# Mutating a minibinder against bacterial ferredoxin

The target is a bacterial ferredoxin: MTWVVTQLCKDNVDTACVAECPVDCFYKPTGDDYSKMLYISPDECIDCGACEPACPWEAIFQDDSVPEVFSDDIELNAKCDEDRDNFETAENDPDTHKPSPEEVTANKEKHGYS

The starting binder, our first baseline: QSKREVFVERAQDFLRISQALSGLVSERDIRELIRLAEEVGLERAFATYEDLGRRVFNAARESPRMKEFKRIVRDAIRALKRYVRELEQ

Here is the predicted structure of the unmutated complex.
């Protein structure tokens, strides 16, 4: 019923996904208690999937398809609902660095995926 | 205020903003949405909200009111999910 941003987004925040979200349910942390990545609200997500192909880091998965190595990210994303005071809605930045295929692969290997 | 009252109010908010942005959503759609939530369940009601919300978003993507629309949809979806969870207990 929702989509999940995985650790592949950590320190690689692109925000193309934000531009495609019809409900703006992507959140970013406002302080240091949470990793620098985006978080999808399971309470607000409309399950349209438009965000997944937009991410150049391939960081977004439907909740029933999240790779096991990222299974903790399901609960982590939900923190933006549970601990809302530490989050705010994310904004799209179209000027972010766009990775090469090699950079995407290296990031996946860094996180033990693939 | 009961979870049903919040759900109905958020559905009416969704109707009003959707009509201001496009002619794609009617009072009949909202009555059917409420009926689906109460008589069928979350999956059908949610799919209806998704379809209607996505159509309005695509039709009015460039509207200066799109951030307001998105906020109203978020509140509506949250209210639906909370109400249906209550019914399914």

Every structure and every effect on binding described here is computed, not measured.

## E50W/I77S

Problem: The binder's Glu50, on helix 3, rests against target Ile46 and Cys48, and its Ile77, on helix 4, against target Glu44 and Ile46. Assume E50W/I77S is introduced. Is binding predicted to drop?

Solution: Yes, it is predicted to drop, and the baseline stays. No reliable bound structure emerges, so contacts cannot tell us whether the bulky tryptophan, the small serine or both are responsible.

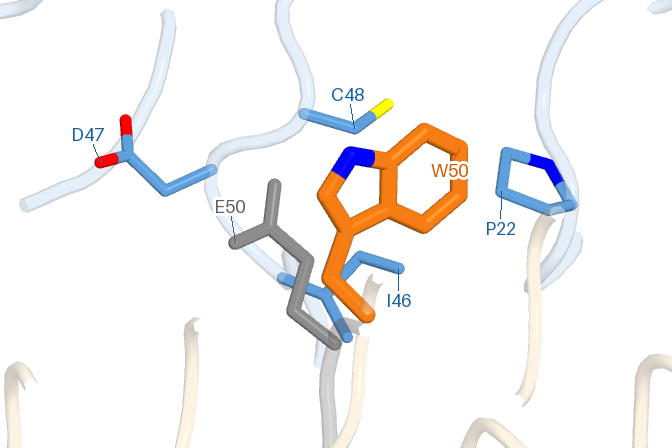
E50W beside target Ile46, Asp47 and Cys48, with the old side chain gray, the new one orange and target residues blue. Dashes in these pictures mark polar contacts in a single prediction; only those that persist from model to model count as bonds in the text.

## G53V/R54M

Problem: On binder helix 3, Gly53 makes no lasting contact, while Arg54 lies against target Cys48. Is G53V/R54M likely to gain or lose affinity?

Solution: It is predicted to gain a great deal, and becomes the baseline. Val53 meets target Pro22 and Ile46, and Met54 also reaches Pro22, although binder Phe46 leaves target Cys45. Covering this nonpolar patch probably explains the gain, but neither mutation can be credited alone.

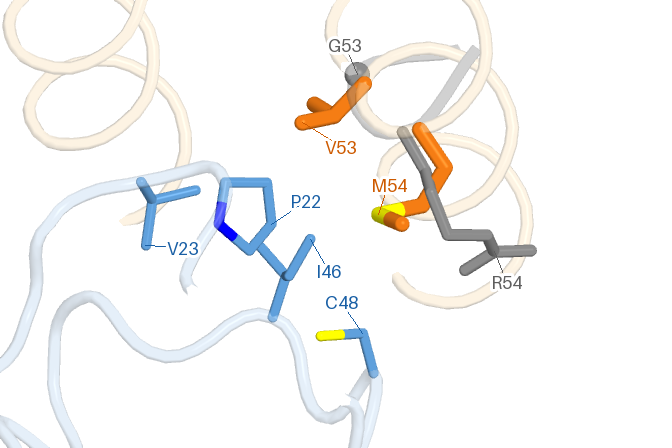
G53V and R54M with target Pro22, Val23, Ile46 and Cys48.

## F46Q/V73A/L80I/K81R

Problem: Binder Phe46 and Leu80 have no steady partners, and Val73 touches target Val23. Binder Lys81 lies against target Asp43 and hydrogen-bonds to the backbone of Pro42 and Cys45. Can you tell whether F46Q/V73A/L80I/K81R damages the interface?

Solution: It does not: predicted binding improves, and all four mutations enter the baseline. Gln46 and Ala73 only graze the target, and Ile80 stays clear. Arg81 bonds to the target backbone at Asp43 and Cys45. Binder Tyr49 gains contact with target Ile46, while binder Arg61 loses a hydrogen bond to target Ala19. These shifts offer no clear explanation.

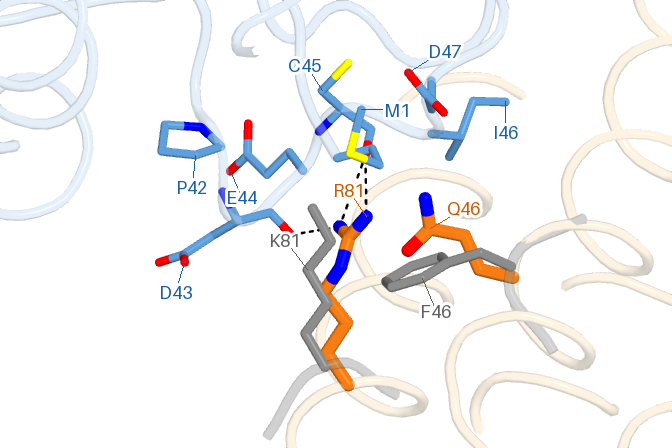
K81R and F46Q with target Met1 and Pro42 through Asp47.

## F57L/A73S/I77Q/R85G

Problem: Binder Phe57 covers target Glu20 and Pro22, and Ile77 meets target Glu44 and Ile46. Binder Ala73 brushes target Pro22 and Val23, as Arg85 does target Asp43. Would F57L/A73S/I77Q/R85G bind less well than the baseline?

Solution: Yes, far less well by prediction, so it is set aside. Leu57 keeps only target Pro22, Ser73 grazes target Val23, and Gly85 has no partner. Gln77 adds a backbone hydrogen bond at target Cys45, but binder Val53, Arg61 and Arg81 each lose an interaction. Thinner nonpolar packing may be the shared cost.

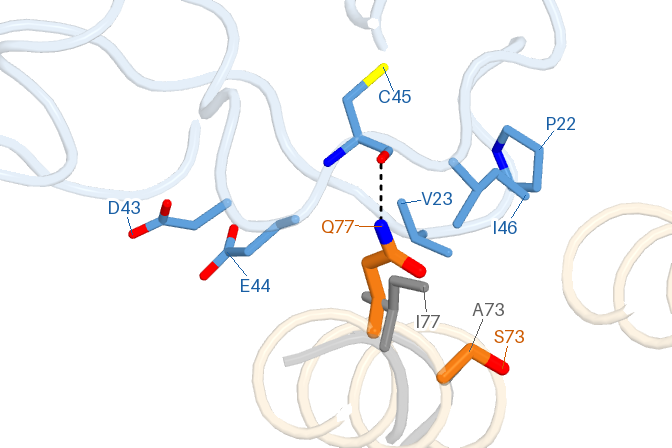
I77Q and A73S with target Pro22, Val23, Glu44, Cys45 and Ile46.

## E50A/R74K

Problem: Binder Glu50 touches target Ile46 and Cys48. Binder Arg74 lies along target Val23, Asp24 and Glu44, hydrogen-bonding to the backbone of the first two. Does E50A/R74K leave binding better or worse?

Solution: Neither; predicted binding is about equal, and the baseline stands. Ala50 keeps target Ile46. Lys74 retains the bond to target Asp24, adding a hydrogen bond to Tyr27 and a salt bridge to Glu44. One long cation seems able to replace another here.

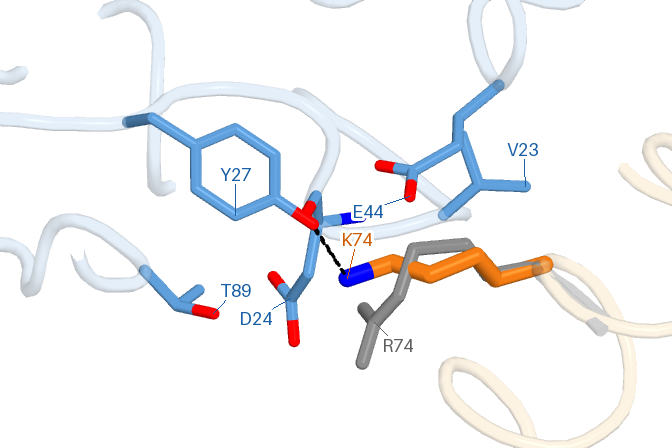
R74K with target Val23, Asp24, Tyr27 and Glu44.

## R74L

Problem: Now binder Arg74, with its hydrogen bonds to the target backbone at Val23 and Asp24, changes alone. Does the R74L mutant lose affinity?

Solution: Yes, predicted affinity falls sharply, and arginine stays. Leu74 still touches target Val23 and Glu44 but makes neither hydrogen bond, and binder Ile77 loses target Glu44. This acidic site apparently needs a positive, hydrogen-bonding tip as well as a hydrocarbon stem.

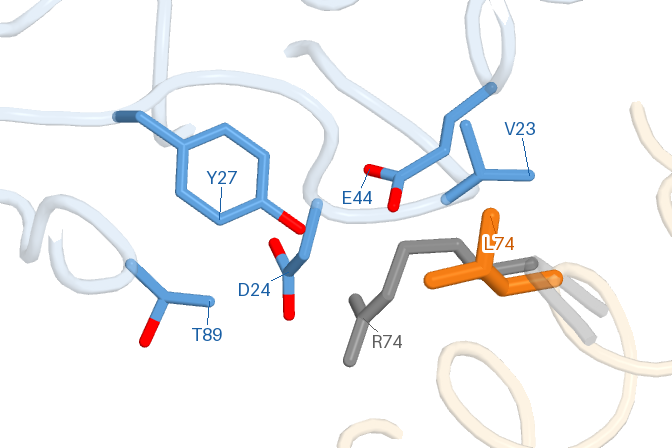
R74L with target Val23, Asp24, Tyr27 and Glu44.

## E50D/M54I/A73L/R74L

Problem: Binder Glu50 meets target Ile46 and Cys48, and Met54 meets target Pro22 and Cys48. Binder Ala73 skims target Pro22 and Val23, and Arg74 bonds to target Val23 and Asp24. Suppose we introduce E50D/M54I/A73L/R74L. Is binding predicted to drop?

Solution: Yes, a steep drop is predicted, and the baseline stays. The mutant cannot be placed on the target with confidence. R74L is damaging alone and probably contributes, while the other mutations' shares are unknown.

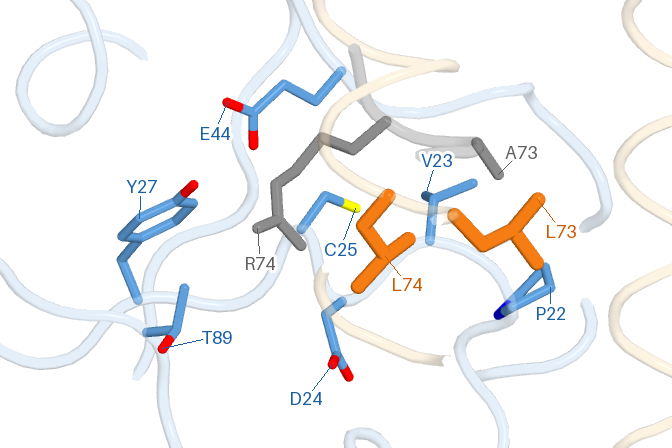
R74L and A73L laid onto the baseline's pose, near target Pro22, Val23, Asp24 and Glu44.

## Q46M

Problem: Binder Gln46, on helix 3, only brushes target Met1, Cys45, Ile46 and Asp47. Assess whether Q46M is likely to gain or lose affinity.

Solution: Likely neither; predicted affinity holds, and glutamine stays. Met46 settles against target Ile46, and binder Ile77 reaches target Val23. Position 46 may be too peripheral for extra packing to matter.

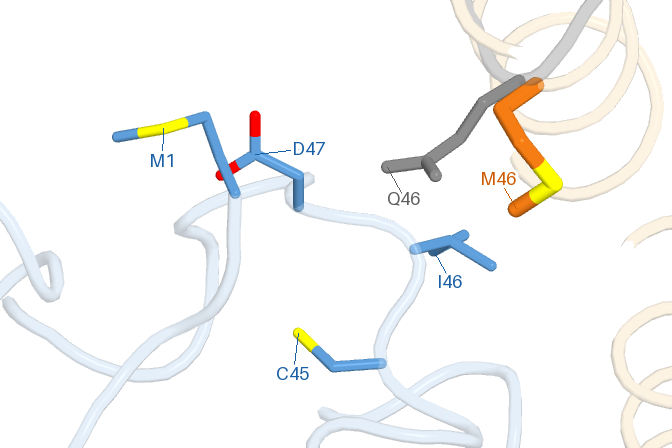
Q46M with target Met1, Cys45, Ile46 and Asp47.

## R81K

Problem: Binder Arg81, on helix 4, leans on target Asp43 and bonds to the backbone of Asp43 and Cys45. Would you say R81K damages the interface?

Solution: No, it is predicted to benefit binding, and joins the baseline. Lys81 still touches target Asp43 but bonds to the backbone of Pro42 and Cys45, and binder Gln46 closes onto target Ile46. Lysine's smaller tip may fit this target loop more easily than arginine's broad one.

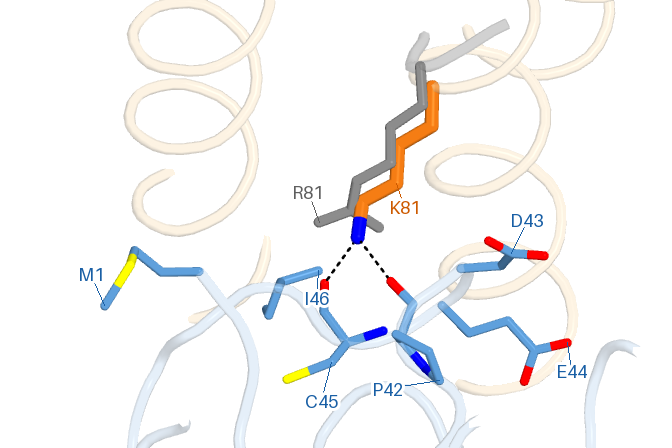
R81K with target Pro42, Asp43, Glu44 and Cys45.

## R74K/I77A

Problem: Binder Arg74 spans target Val23, Asp24 and Glu44, bonding to the Asp24 backbone, while binder Ile77 covers target Glu44 and Ile46. Would R74K/I77A bind less well than the baseline?

Solution: No, it is expected to bind about as well, and the baseline stands. Lys74 keeps the backbone bond and adds polar links to target Tyr27 and Glu44. Ala77 hardly reaches the target, and binder Gln46 and Lys67 lose contacts. Either gains offset losses, or the isoleucine's bulk matters little.

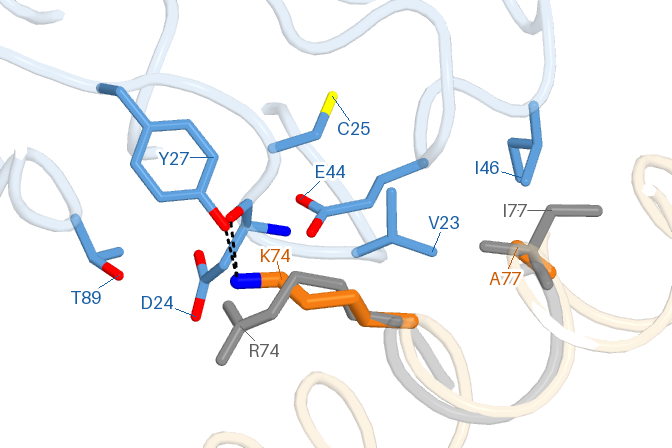
R74K and I77A with target Val23, Asp24, Tyr27, Glu44 and Ile46.

## F57A/A73E

Problem: Binder Phe57 lies over target Glu20 and Pro22, and binder Ala73 lightly touches target Pro22 and Val23. Tell me whether F57A/A73E leaves binding better or worse.

Solution: Far worse in the prediction, so neither mutation is kept. No dependable complex is obtained. Removing the ring could uncover target Pro22, and an added carboxylate could be repelled by the acidic surface, but this mutant cannot separate the two.

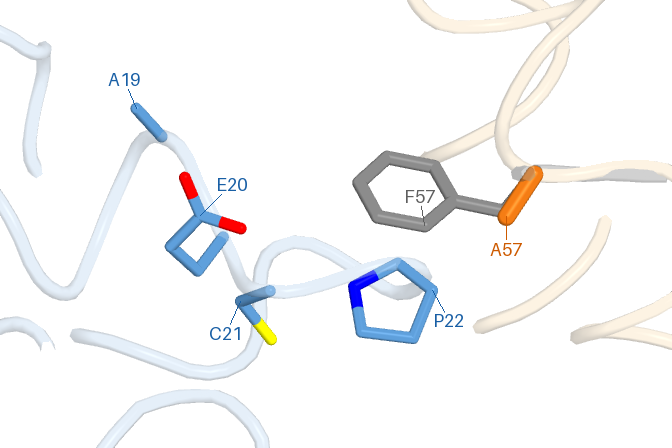
F57A laid onto the baseline's pose, near target Ala19, Glu20, Cys21 and Pro22.

## E50A

Problem: Binder Glu50, which sits against target Ile46 and Cys48, is now shortened on its own. Does the E50A mutant lose affinity?

Solution: No, predicted affinity is preserved, and the baseline is unchanged. Ala50 keeps target Ile46 and gives up Cys48, while binder Arg61 gains a backbone hydrogen bond at target Ala19. The glutamate's length and charge seem to add little.

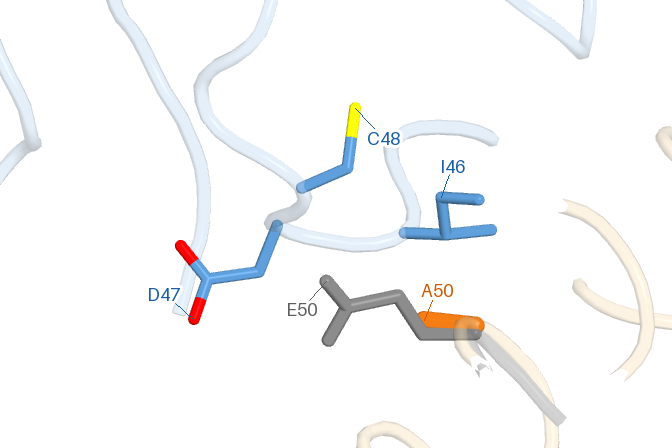
E50A with target Ile46, Asp47 and Cys48.

## K81I

Problem: Binder Lys81 touches target Asp43 and donates hydrogen bonds to the backbone of Pro42 and Cys45. Assume K81I is introduced. Is binding predicted to drop?

Solution: No, it is predicted to stay level, and lysine remains. Ile81 keeps only the contact with target Asp43, while binder Gln46 picks up a backbone bond at target Cys45. The lysine's hydrogen bonds appear dispensable, or at least replaceable.

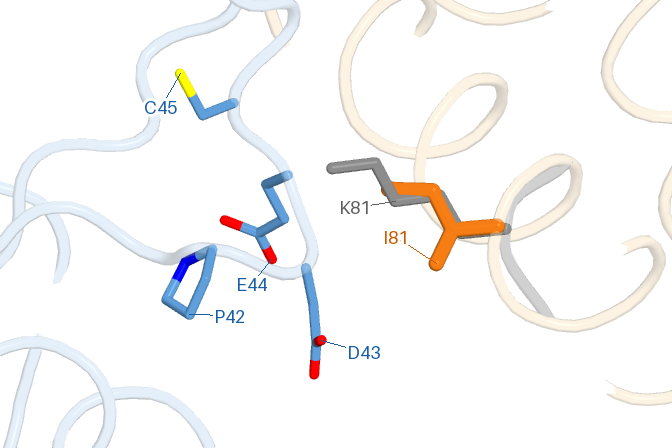
K81I with target Pro42, Asp43, Glu44 and Cys45.

## K81E

Problem: Take binder Lys81 again, beside target Asp43 and bonded to the neighbouring backbone. Is K81E likely to gain or lose affinity?

Solution: It is predicted to lose a great deal, and is not kept. Glu81 puts negative charge next to target Asp43. Binder Arg85 loses its salt bridge to that aspartate and binder Gln46 leaves target Ile46, though binder Arg74 gains a bridge to target Glu44. Since neutral isoleucine is tolerated, repulsion is a likelier cause than the missing lysine.

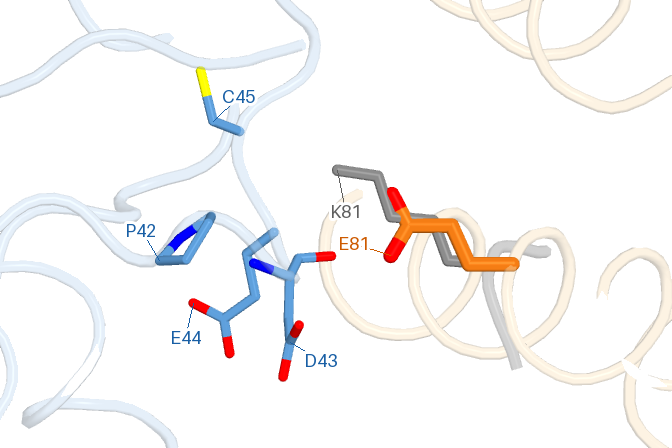
K81E with target Pro42, Asp43, Glu44 and Cys45.

## E50A/K67R

Problem: Binder Glu50 contacts target Ile46 and Cys48, and Lys67, on binder helix 4, forms a salt bridge with target Glu91. Can you tell whether E50A/K67R damages the interface?

Solution: Binding is predicted to hold, and the baseline stays. Ala50 keeps target Ile46, and binder Arg61 again bonds to target Ala19. Arg67 finds no steady partner, suggesting that the bridge to target Glu91 is of minor importance.

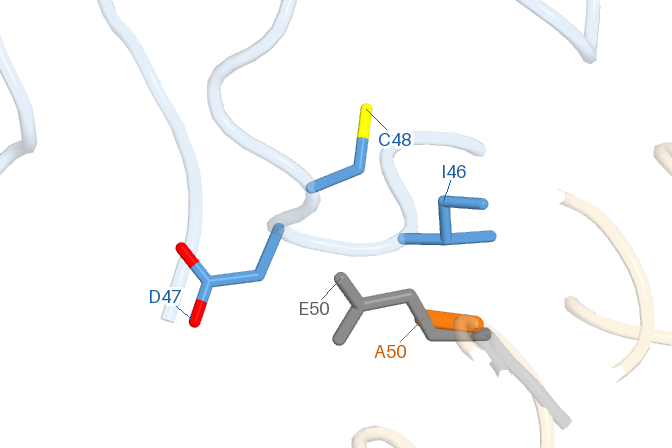
E50A beside target Ile46, Asp47 and Cys48.

## E50K

Problem: This time binder Glu50, against target Ile46 and Cys48, has its charge reversed. Would E50K bind less well than the baseline?

Solution: No, modelled binding is about the same, and glutamate stays. Lys50 touches the same target residues. The contact probably runs through the side chain's hydrocarbon stem, leaving the charge at its tip unimportant.

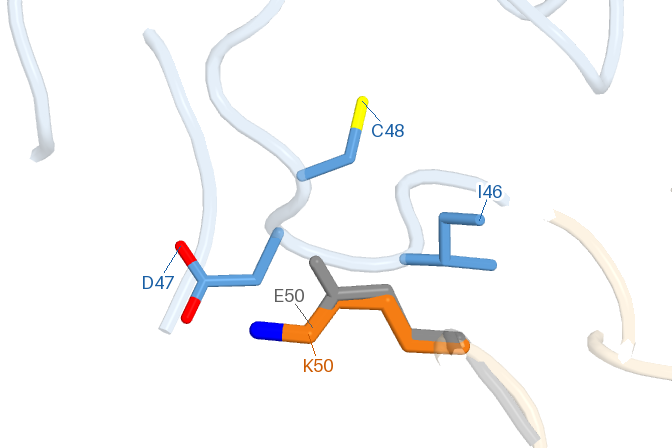
E50K with target Ile46, Asp47 and Cys48.

## K70I/K81F

Problem: Binder Lys70 stretches across target Pro22, Val23 and Asp24, with a salt bridge to Asp24 and a hydrogen bond to the Cys21 backbone. Binder Lys81 touches target Asp43 and bonds to Pro42 and Cys45. Does K70I/K81F leave binding better or worse?

Solution: Much worse by prediction, so the baseline stands. No trustworthy bound arrangement is found. Because position 81 tolerates isoleucine, suspicion falls on losing Lys70, although a bulky phenylalanine could also be at fault.

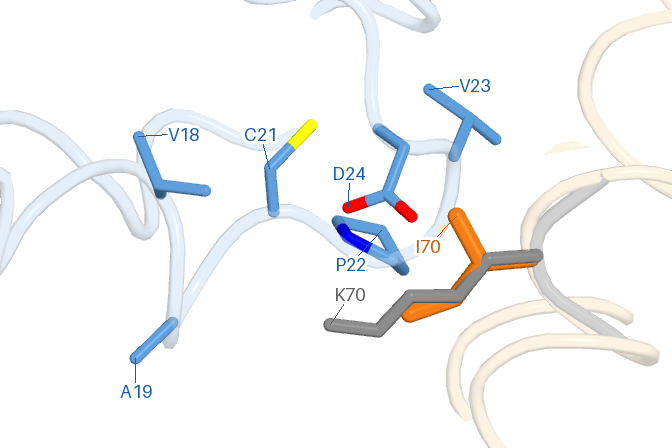
K70I laid onto the baseline's pose, near target Cys21, Pro22, Val23 and Asp24.

## The best design and what the target wants

The best design is the baseline reached with R81K, which restores the starting lysine. It differs from the start by F46Q/G53V/R54M/V73A/L80I and is predicted to bind far better, with a confidently modelled interface.

Its sequence: QSKREVFVERAQDFLRISQALSGLVSERDIRELIRLAEEVGLERAQATYEDLVMRVFNAARESPRMKEFKRIARDAIRAIKRYVRELEQ

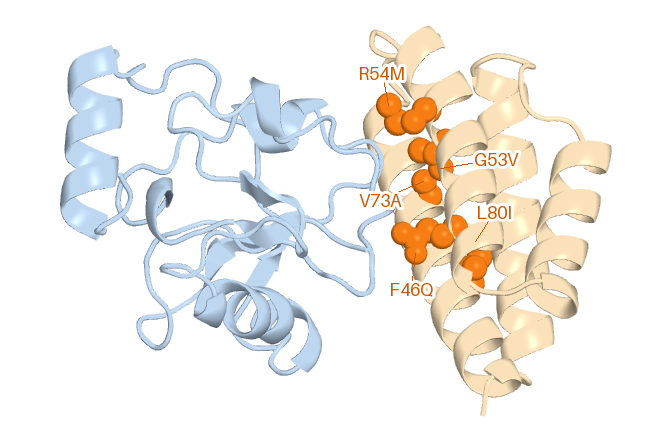
The final complex, with the target pale blue, the binder pale orange and side chains that differ from the start as orange spheres.

On binder helix 3, the predictions favor nonpolar side chains over target Pro22, Ile46 and Cys48. Binder Val53 and Met54 bring a large gain as a pair. Binder Phe57 looks worth keeping, though it is only ever replaced alongside other mutations.

On binder helix 4, they favor long, positive side chains facing the target's acidic loops. The evidence is clearest at position 74, where arginine or lysine serves and leucine does not, and less direct for Lys70. Binder Arg78 and Arg85 also form salt bridges with target Asp43, but neither is tested alone. At position 81, lysine outranks arginine, and isoleucine does about as well as lysine.

Binder positions 46, 50 and 67 allow some variety, and position 77 accepts alanine alongside Lys74. The predictions argue most directly against an acid at position 81 and against removing the polar tip at 74. Less certainly, they discourage a nonpolar residue at 70 and polar residues at 73 and 77, which face target Val23 and Ile46.